Student: The target is an SHSP domain-containing protein from Agaricomycetes: MCLRTSPSEYKFIAHLREGLSPEMVTVYAKRRCRLAIVVDAWHLEQDSHHEWEIAFTPQDVDMASIRAHLESDGQLNVTVQRRREADPENISPPMFL

The starting antibody Fv, with heavy (HC) and light (LC) chains each numbered sequentially, is: VH: QVQLQESGPGLVKPSETLSLTCTVSGFSVSSADPHWVRQAPGKGLEWLGVIFKDGNTNYNTPFTSRLTISVDTSKNQFSLKLSSVTAADTAVYYCARLQPYFLPHWGQGTLVTVSS VL: EIVLTQSPDFQSVTPKEKVTITCRASQSVYNSLHWYQQKPDQSPKLLIKHVNQLHSGIPSRFSGSGSGTDFTLTINSLEAEDAATYYCQQYENKRMTFGQGTKLEIK

Here is the predicted structure of the unmutated complex.
């Protein structure tokens, strides 16, 4: 999974198998400003499960802004909006856990 | 298509063991965490337990001594055994598939009556 | 054990009204609170996952809100087919509980 950073958002990109349906992807906020991304391709016997967890600096992001989009070619895009008022000196890059 | 179907005896005598099987299609039981949930007539949903992908189980506290959940991967099935049943165990029994924290896939349910 | 307490237990409602159902958790579940609809003689049906995410195929008149311990299911402009029993659910620490249910009936 790749991260693309802009002043207004973080964008997480994963290249998944073709033919996944949206129900197989769950994206949600966890405690301590963590983003969970779960892919559960229940019809596959191998490579059926992927999980990512990303930690943000608490003031950097709006956790209610999390959005996910699965492209027809299997590209998963997950976006999180950044807060303008965050102090740049107190912001760490998102950390894959 | 994900499908789950409960099967087993609809009538069980008091003090005997209630035994149910859930046959699944559209996913492998070895890649999932199957759950059992029951509902007494006119009452709410009661979680019974789960078997995890690693074969470990977690049972709701009132059932810890009486409940066994198991998996048969060769038949793509999982099973429920509840020992020493009483009339209070009369309920519709559901099998369900977890997707990390919620249950999007349920069986149709099967009524089990505990009666002499 | 995390106890989920719903309110009200029962409500008689008129079509096209706004309906609100609450669920209170005995401990914080943060945003891991989910909602189900169950019609008579049917299995529960997932409506909303993680507080406010509509499950596939669920009409937009359903919505959810809340965080921590206090959660709300809202039905905007109730329809006759929405007469059912509604349950909240959590799964913290791999121990699942359901609320006691809220039954909605049409006047």
């Amino acid at each position: 999974m790749c991260l693309r950073t802009s002043p207004s958002e973080y964008k997480f990109i994963a290249h998944l198998r073709e033919g996944l349906s949206p129900e197989m992807v769950t994206v949600y906020a966890k405690r301590r400003c963590r983003l969970a991304i779960v892919v559960d391709a229940w019809h596959l016997e191998q490579d059926s499960h992927h999980e990512w967890e990303i930690a943000f600096t608490p003031q950097d992001v709006d956790m209610a802004s999390i959005r996910a989009h699965l492209e027809s070619d299997g590209q998963l895009n997950v976006t999180v909006q950044r807060r303008r008022e965050a102090d740049p000196e107190n912001i760490s890059p998102p950390m894959f856990l | 298509q994900v499908q789950l179907q409960e099967s087993g005896p609809g009538l069980v005598k008091p003090s005997e063991t209630l035994s149910l099987t859930c046959t699944v299609s559209g996913f492998s039981v070895s890649s999932a965490d199957p759950h059992w949930v029951r509902q007494a007539p006119g009452k709410g949903l009661e979680w019974l337990g789960v078997i995890f992908k690693d074969g470990n189980t977690n049972y709701n506290t009132p059932f810890t001594s009486r409940l066994t959940i198991s998996v048969d991967t060769s038949k793509n099935q999982f099973s429920l055994k509840l020992s020493s049943v009483t009339a209070a165990d009369t309920a519709v029994y559901y099998c369900a598939r977890l997707q990390p924290y919620f249950l999007p896939h349920w069986g149709q349910g099967t009524l089990v009556t505990v009666s002499s | 054990e995390i106890v989920l307490t719903q309110s009200p237990d029962f409500q008689s409602v008129t079509p096209k009204e706004k309906v609100t159902i609450t669920c209170r958790a005995s401990q914080s579940v943060y945003n891991s609170l989910h909602w189900y609809q169950q019609k008579p003689d049917q299995s529960p049906k997932l409506l909303i996952k993680h507080v406010n995410q509509l499950h596939s195929g669920i009409p937009s008149r359903f919505s959810g809100s809340g965080s921590g311990t206090d959660f709300t299911l809202t039905i905007n402009s109730l329809e006759a087919e929405d007469a059912a029993t509604y349950y909240c659910q959590q799964y913290e620490n791999k121990r699942m509980t359901f609320g006691q249910g809220t039954k909605l009936e049409i006047k």

All structures and outcomes here are computational predictions about the interface, not measurements.

Does binding survive HC R97Y intact?

Tutor: No, it is predicted to weaken sharply. In the parent, Arg97 of CDR-H3 forms a salt bridge with target Asp40 and lies against Trp42. Tyrosine cannot supply that charge, which may be why the mutant has no reliable pose.

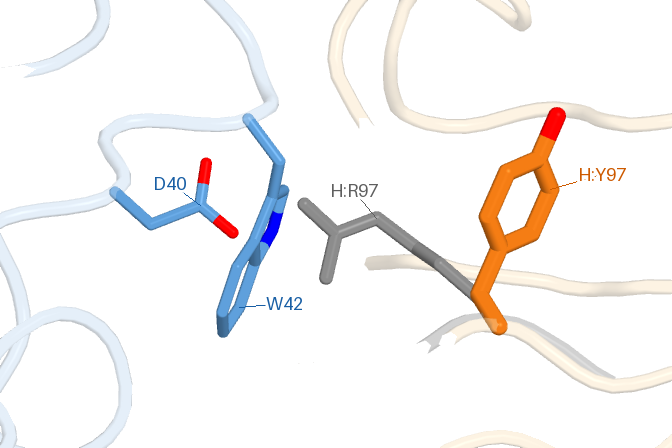
HC R97Y overlaid on the parent's pose near target Asp40 and Trp42, with the old side chain gray, the new orange and target residues blue. These views use one predicted model apiece and draw its polar contacts as dashes; some don't hold up in repeat predictions, and the text doesn't count them.

Student: Tell me what HC Q99F with HC P100A does to affinity.

Tutor: It raises predicted affinity, making this the new parent. In CDR-H3, Gln99 hydrogen-bonds to target Thr26 and the Glu23 backbone, whereas Phe99 spreads across Met24, Val25, Thr26, Val38, Asp40 and Trp42. HC Ala100 gives up proline's contact with target Val38 and grazes Thr26 and Tyr28. A ring plausibly suits this partly hydrophobic patch, but neither substitution is isolated.

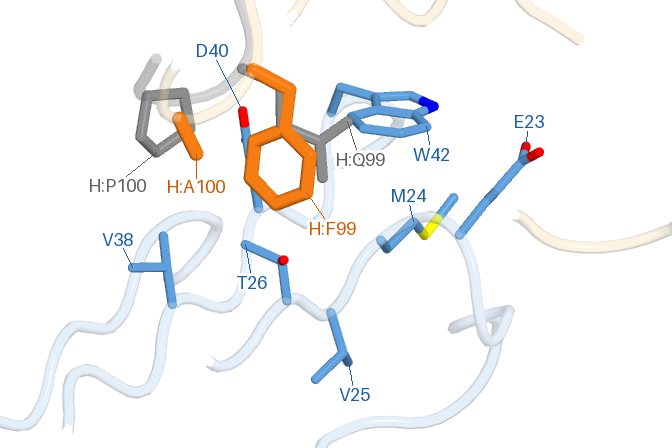
HC Q99F and P100A with target Glu23 to Thr26, Val38, Asp40 and Trp42.

Student: Is HC R97L likely to strengthen binding?

Tutor: No, the prediction is much weaker binding, with no dependable pose. Leucine offers hydrophobic bulk for target Trp42, but apparently that cannot replace the salt bridge to Asp40.

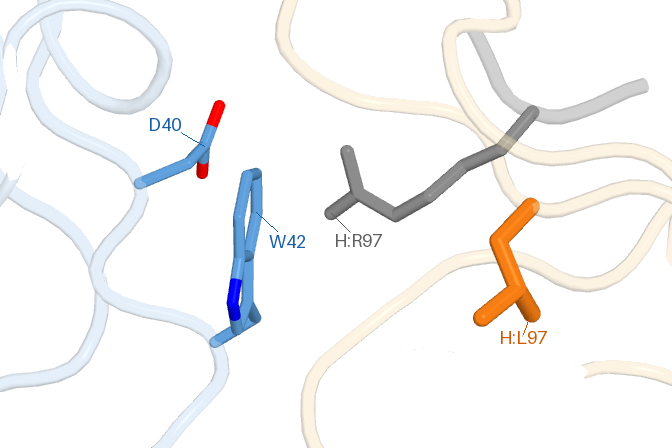
HC R97L beside target Asp40 and Trp42.

Student: Assess whether HC R97N damages binding.

Tutor: It does; modelled binding suffers badly, and the pose is uncertain. Asparagine is polar but short and neutral, suggesting that target Asp40 calls for arginine's charge and reach.

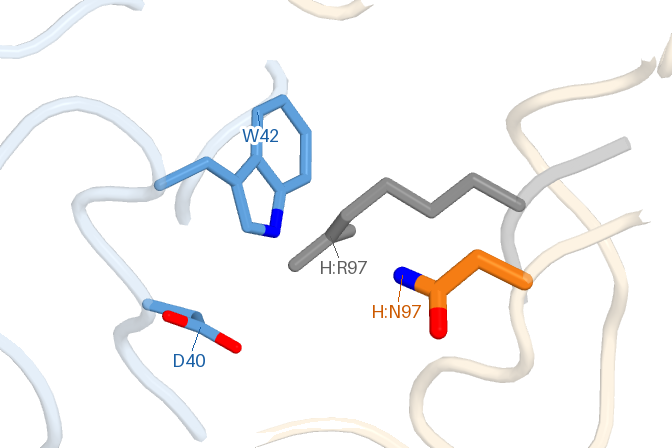
HC R97N beside target Asp40 and Trp42.

Student: How does LC Y30N compare with the parent in affinity?

Tutor: It is predicted to fall short. Tyr30 in CDR-L1 rests along target Ala29, Lys30 and Arg31, hydrogen-bonding to the Lys30 backbone. Asparagine contacts only target Arg31, bonding to its backbone. The footprint shrinks, though that alone may not explain the decline.

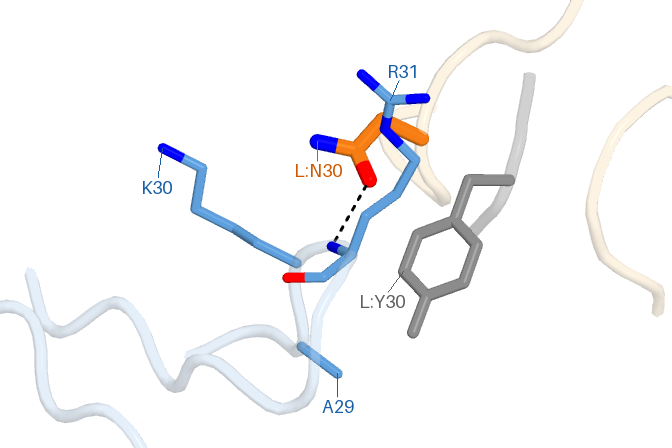
LC Y30N with target Ala29, Lys30 and Arg31.

Student: Does binding survive HC F99Y with LC Y30R intact?

Tutor: No, computed binding weakens greatly, and no convincing pose emerges. The added hydroxyl may fit poorly in the patch around target Val38, or the arginine may repel target Lys30 and Arg31. Either could be responsible.

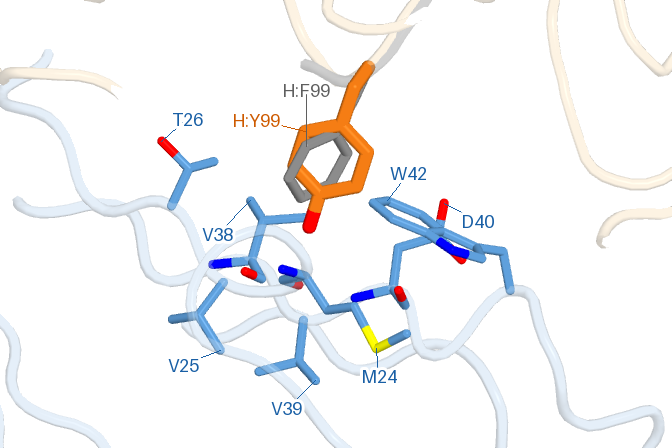
HC F99Y overlaid on the parent's pose, with target Met24 to Thr26, Val38 to Asp40, and Trp42.

Student: Tell me what LC S28R does to affinity.

Tutor: It lowers predicted affinity steeply, leaving the pose unresolved. Ser28 in CDR-L1 just brushes target Arg31, so a long, positive replacement could crowd or repel that residue.

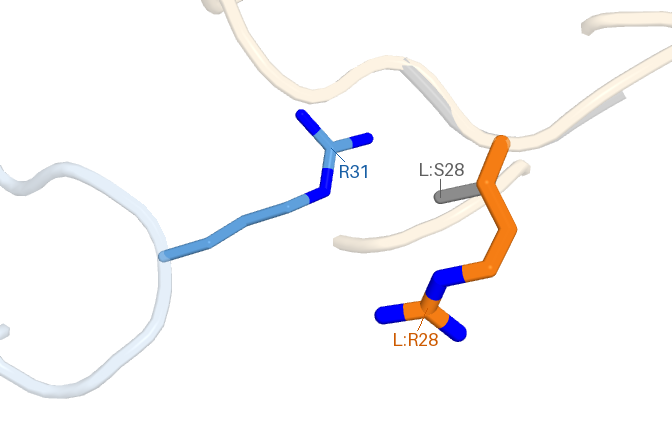
LC S28R overlaid on the parent's pose beside target Arg31.

Student: Is HC S31R likely to strengthen binding?

Tutor: Yes, a large gain is predicted, and this mutant becomes the parent. Ser31 in CDR-H1 has no consistent partner, while arginine reaches the backbone of target Leu44 with a hydrogen bond. Elsewhere, HC His105 bonds to target Glu23, LC His55 settles against that glutamate, and LC Gln53 switches its bond from the backbone of target Val27 to that of Ile66. The benefit may partly reflect these wider adjustments.

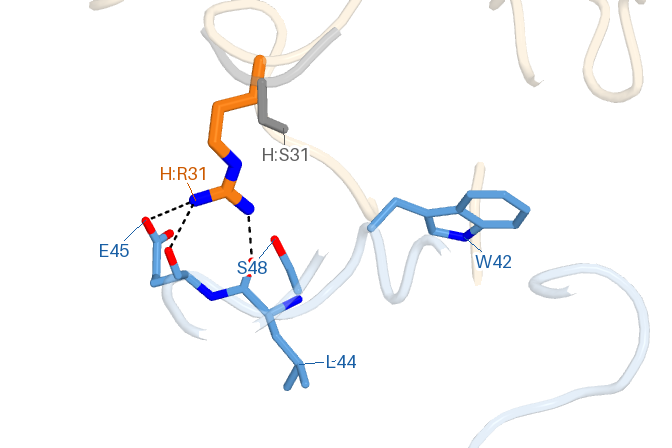
HC S31R with target Trp42, Leu44, Glu45 and Ser48.

Student: Assess whether HC P34S damages binding.

Tutor: It does; predicted binding suffers. Neither residue at this CDR-H1 position steadily touches the target, and LC His50 even gains a hydrogen bond to target Thr26, so contacts do not explain it. Proline may help shape the loop.

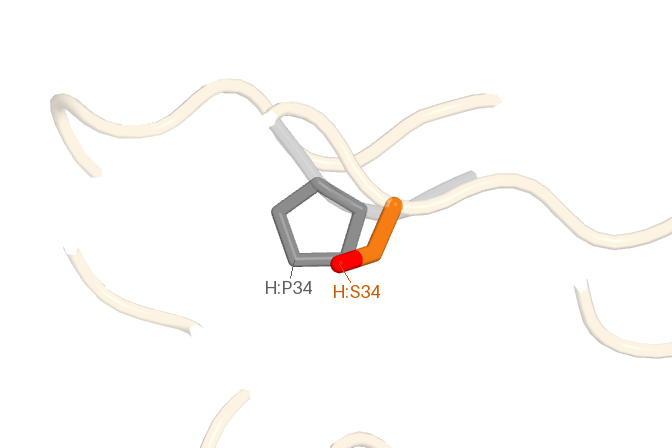
HC P34S, with no target residue close enough to draw.

Student: How does the mutant with HC F27Y and R31G plus LC S28I and H50A compare with the parent?

Tutor: It falls far short in computed affinity and cannot be placed reliably. Glycine cannot make arginine's bond to target Leu44, and alanine removes the CDR-L2 ring lying against target Tyr28. The other substitutions add a hydroxyl near target Trp42 and bulk near Arg31. Their effects cannot be separated.

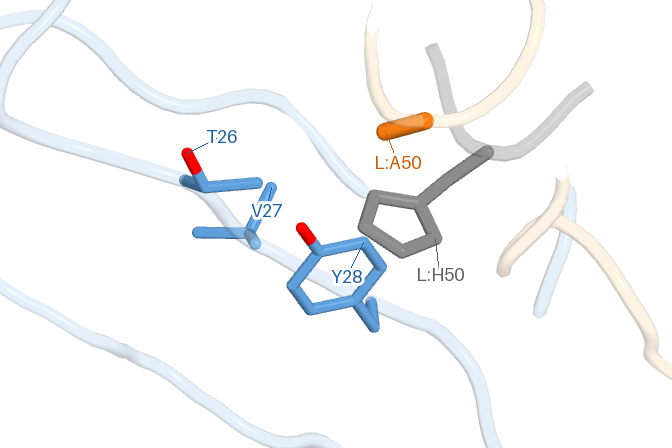
LC H50A with target Thr26, Val27 and Tyr28.

Student: Does binding survive HC R97I with LC N52F intact?

Tutor: No, it is expected to weaken severely, with no trustworthy pose. Isoleucine cannot pair with target Asp40, and phenylalanine lacks the amide of CDR-L2 Asn52, which hydrogen-bonds to the target Ala64 backbone. Losing HC Arg97 may be enough, so this says little about LC N52F alone.

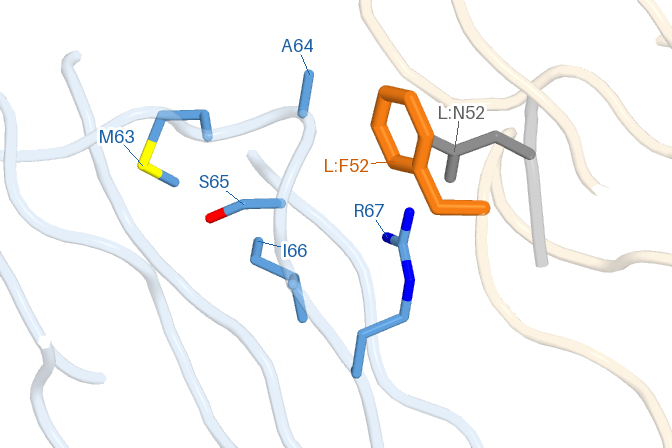
LC N52F with target Met63 to Arg67.

Student: Tell me what LC Y30Q does to affinity.

Tutor: It leaves predicted affinity about unchanged, and the parent stays. Glutamine merely skims target Arg31, giving up tyrosine's packing and its bond to the Lys30 backbone. The ring therefore seems dispensable in this parent, and the contacts do not explain why asparagine fares worse in the earlier one.

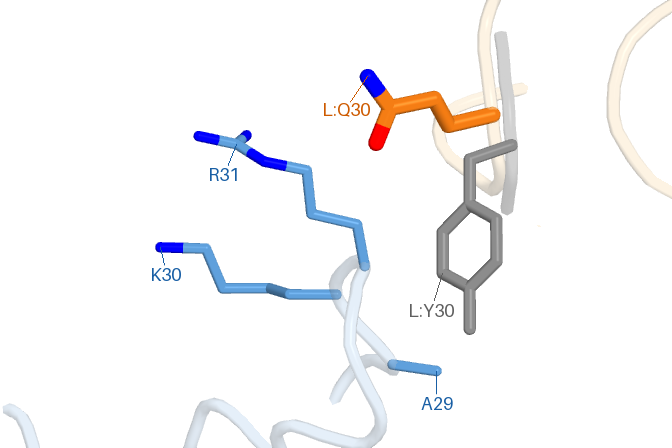
LC Y30Q with target Ala29, Lys30 and Arg31.

Student: Is HC F99Q with LC V29L, N31F and E92D likely to strengthen binding?

Tutor: No, modelled binding is far weaker, without a settled pose. Glutamine removes the ring covering target Met24, Val38 and Trp42, a plausible cost. But LC Asn31 lies against target Ala29, and LC Val29 and Glu92 border target Arg31, so those substitutions may also contribute.

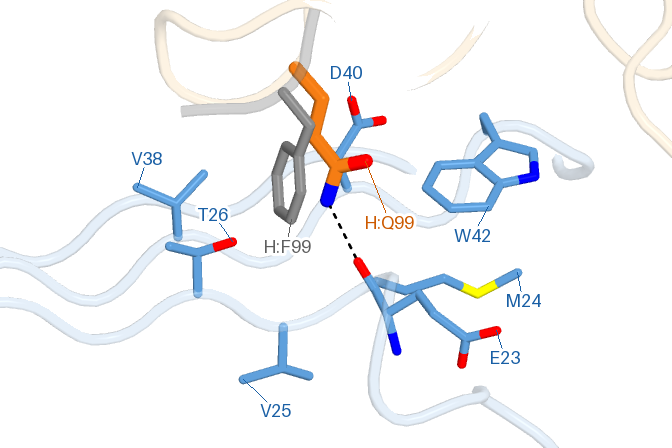
HC F99Q with target Glu23 to Thr26, Val38, Asp40 and Trp42.

Student: Assess whether HC G26F, R31Y and A100L with LC N52W damage binding.

Tutor: They do; predicted binding suffers heavily, and no clear pose remains. HC Gly26 sits by target Trp42 and His43, and HC Ala100 by target Thr26 and Tyr28, where larger residues might crowd. The residues bonding to target Leu44 and Ala64 are also replaced, so no single cause stands out.

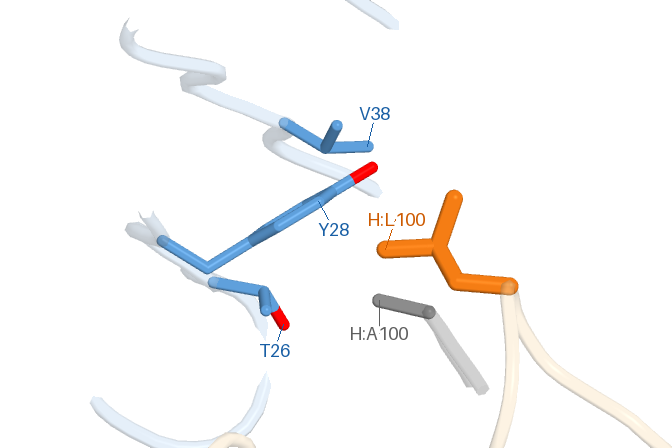
HC A100L with target Thr26, Tyr28 and Val38.

Student: How does HC Y101F with LC S28G compare with the parent?

Tutor: It matches it closely in computed affinity and is not carried forward. HC Phe101 still lies against target Tyr28, suggesting the hydroxyl is unnecessary, and LC Gly28 still grazes target Arg31. LC His50 gains a bond to target Thr26, while LC Gln53 returns from target Ile66 to Val27.

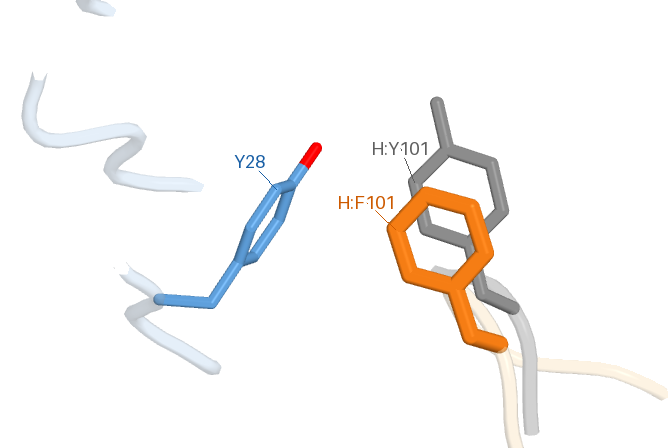
HC Y101F beside target Tyr28.

Student: Does binding survive HC R31N and Y101L with LC H55Q and K94G intact?

Tutor: No, it is predicted to weaken. HC Asn31 loses the bond to target Leu44, and LC Gln55 hardly reaches target Glu23. HC Leu101 still meets target Tyr28, while LC position 94 has no steady contact either way. Hydrogen bonds to target Glu23, Ala64 and Ile66 also disappear, and new ones to Val27 and Arg31 apparently do not compensate.

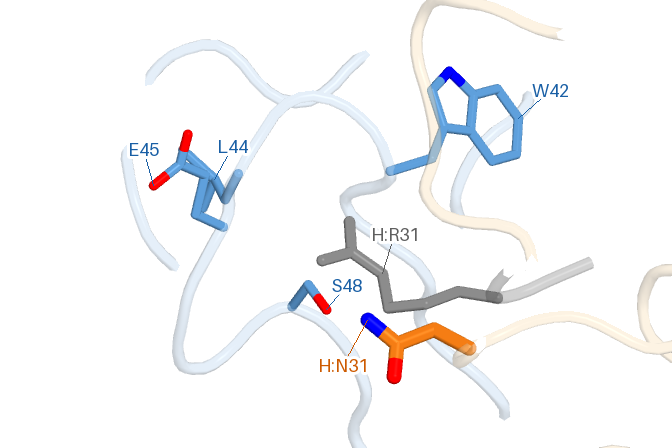
HC R31N with target Trp42, Leu44, Glu45 and Ser48.

Student: Tell me what HC R31S and F102N with LC V29I and N31Y do to affinity.

Tutor: They raise predicted affinity, giving a new parent. LC Tyr31 keeps asparagine's contact with target Ala29 and extends to Met63 and Ala64, while LC Ile29, like valine, brushes target Arg31. The HC substitutions surrender contacts with target Leu44 and Thr26, but HC Ala100 now rests on that threonine, and the LC Ser28 backbone bonds to target Arg31. Tyrosine's broader hydrophobic contact may help, though the gain belongs to the whole set.

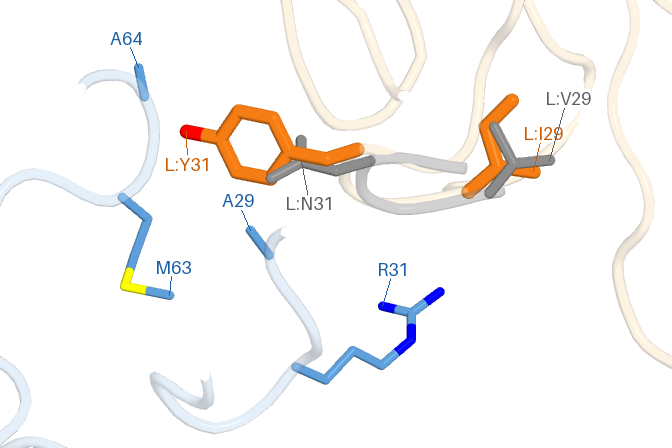
LC N31Y and V29I with target Ala29, Arg31, Met63 and Ala64.

Student: Which design is best overall?

Tutor: That last mutant, predicted to bind far better than the start. It carries HC Q99F, P100A and F102N with LC V29I and N31Y: VH: QVQLQESGPGLVKPSETLSLTCTVSGFSVSSADPHWVRQAPGKGLEWLGVIFKDGNTNYNTPFTSRLTISVDTSKNQFSLKLSSVTAADTAVYYCARLFAYNLPHWGQGTLVTVSS VL: EIVLTQSPDFQSVTPKEKVTITCRASQSIYYSLHWYQQKPDQSPKLLIKHVNQLHSGIPSRFSGSGSGTDFTLTINSLEAEDAATYYCQQYENKRMTFGQGTKLEIK

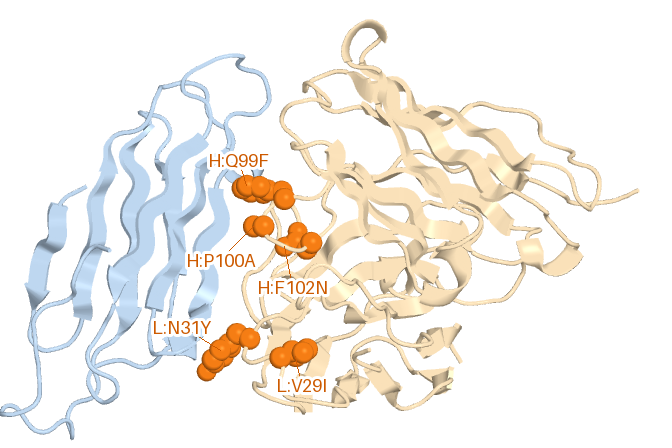
The final complex, with the target pale blue, the binder pale orange and side chains differing from the start as orange spheres.

Student: What does this target want from a binder?

Tutor: The predictions favor arginine at HC 97 to pair with target Asp40, and phenylalanine at HC 99, beside a small Ala100, to cover the patch around target Met24, Thr26 and Val38. Target Trp42 is further surrounded by HC Val2, Phe27 and His105, and target Tyr28 by LC His50 and either tyrosine or phenylalanine at HC 101.

They also favor the combination placing LC Tyr31 against target Met63 and Ala64, with polar LC Asn52 and Gln53 bonding to the target backbone. Arginine at HC 31 helps greatly as a single substitution, although the best design does without it.

They disfavor replacing HC Arg97 or Pro34, putting arginine at LC 28 or asparagine at LC 30, and adding several bulky residues around the interface at once.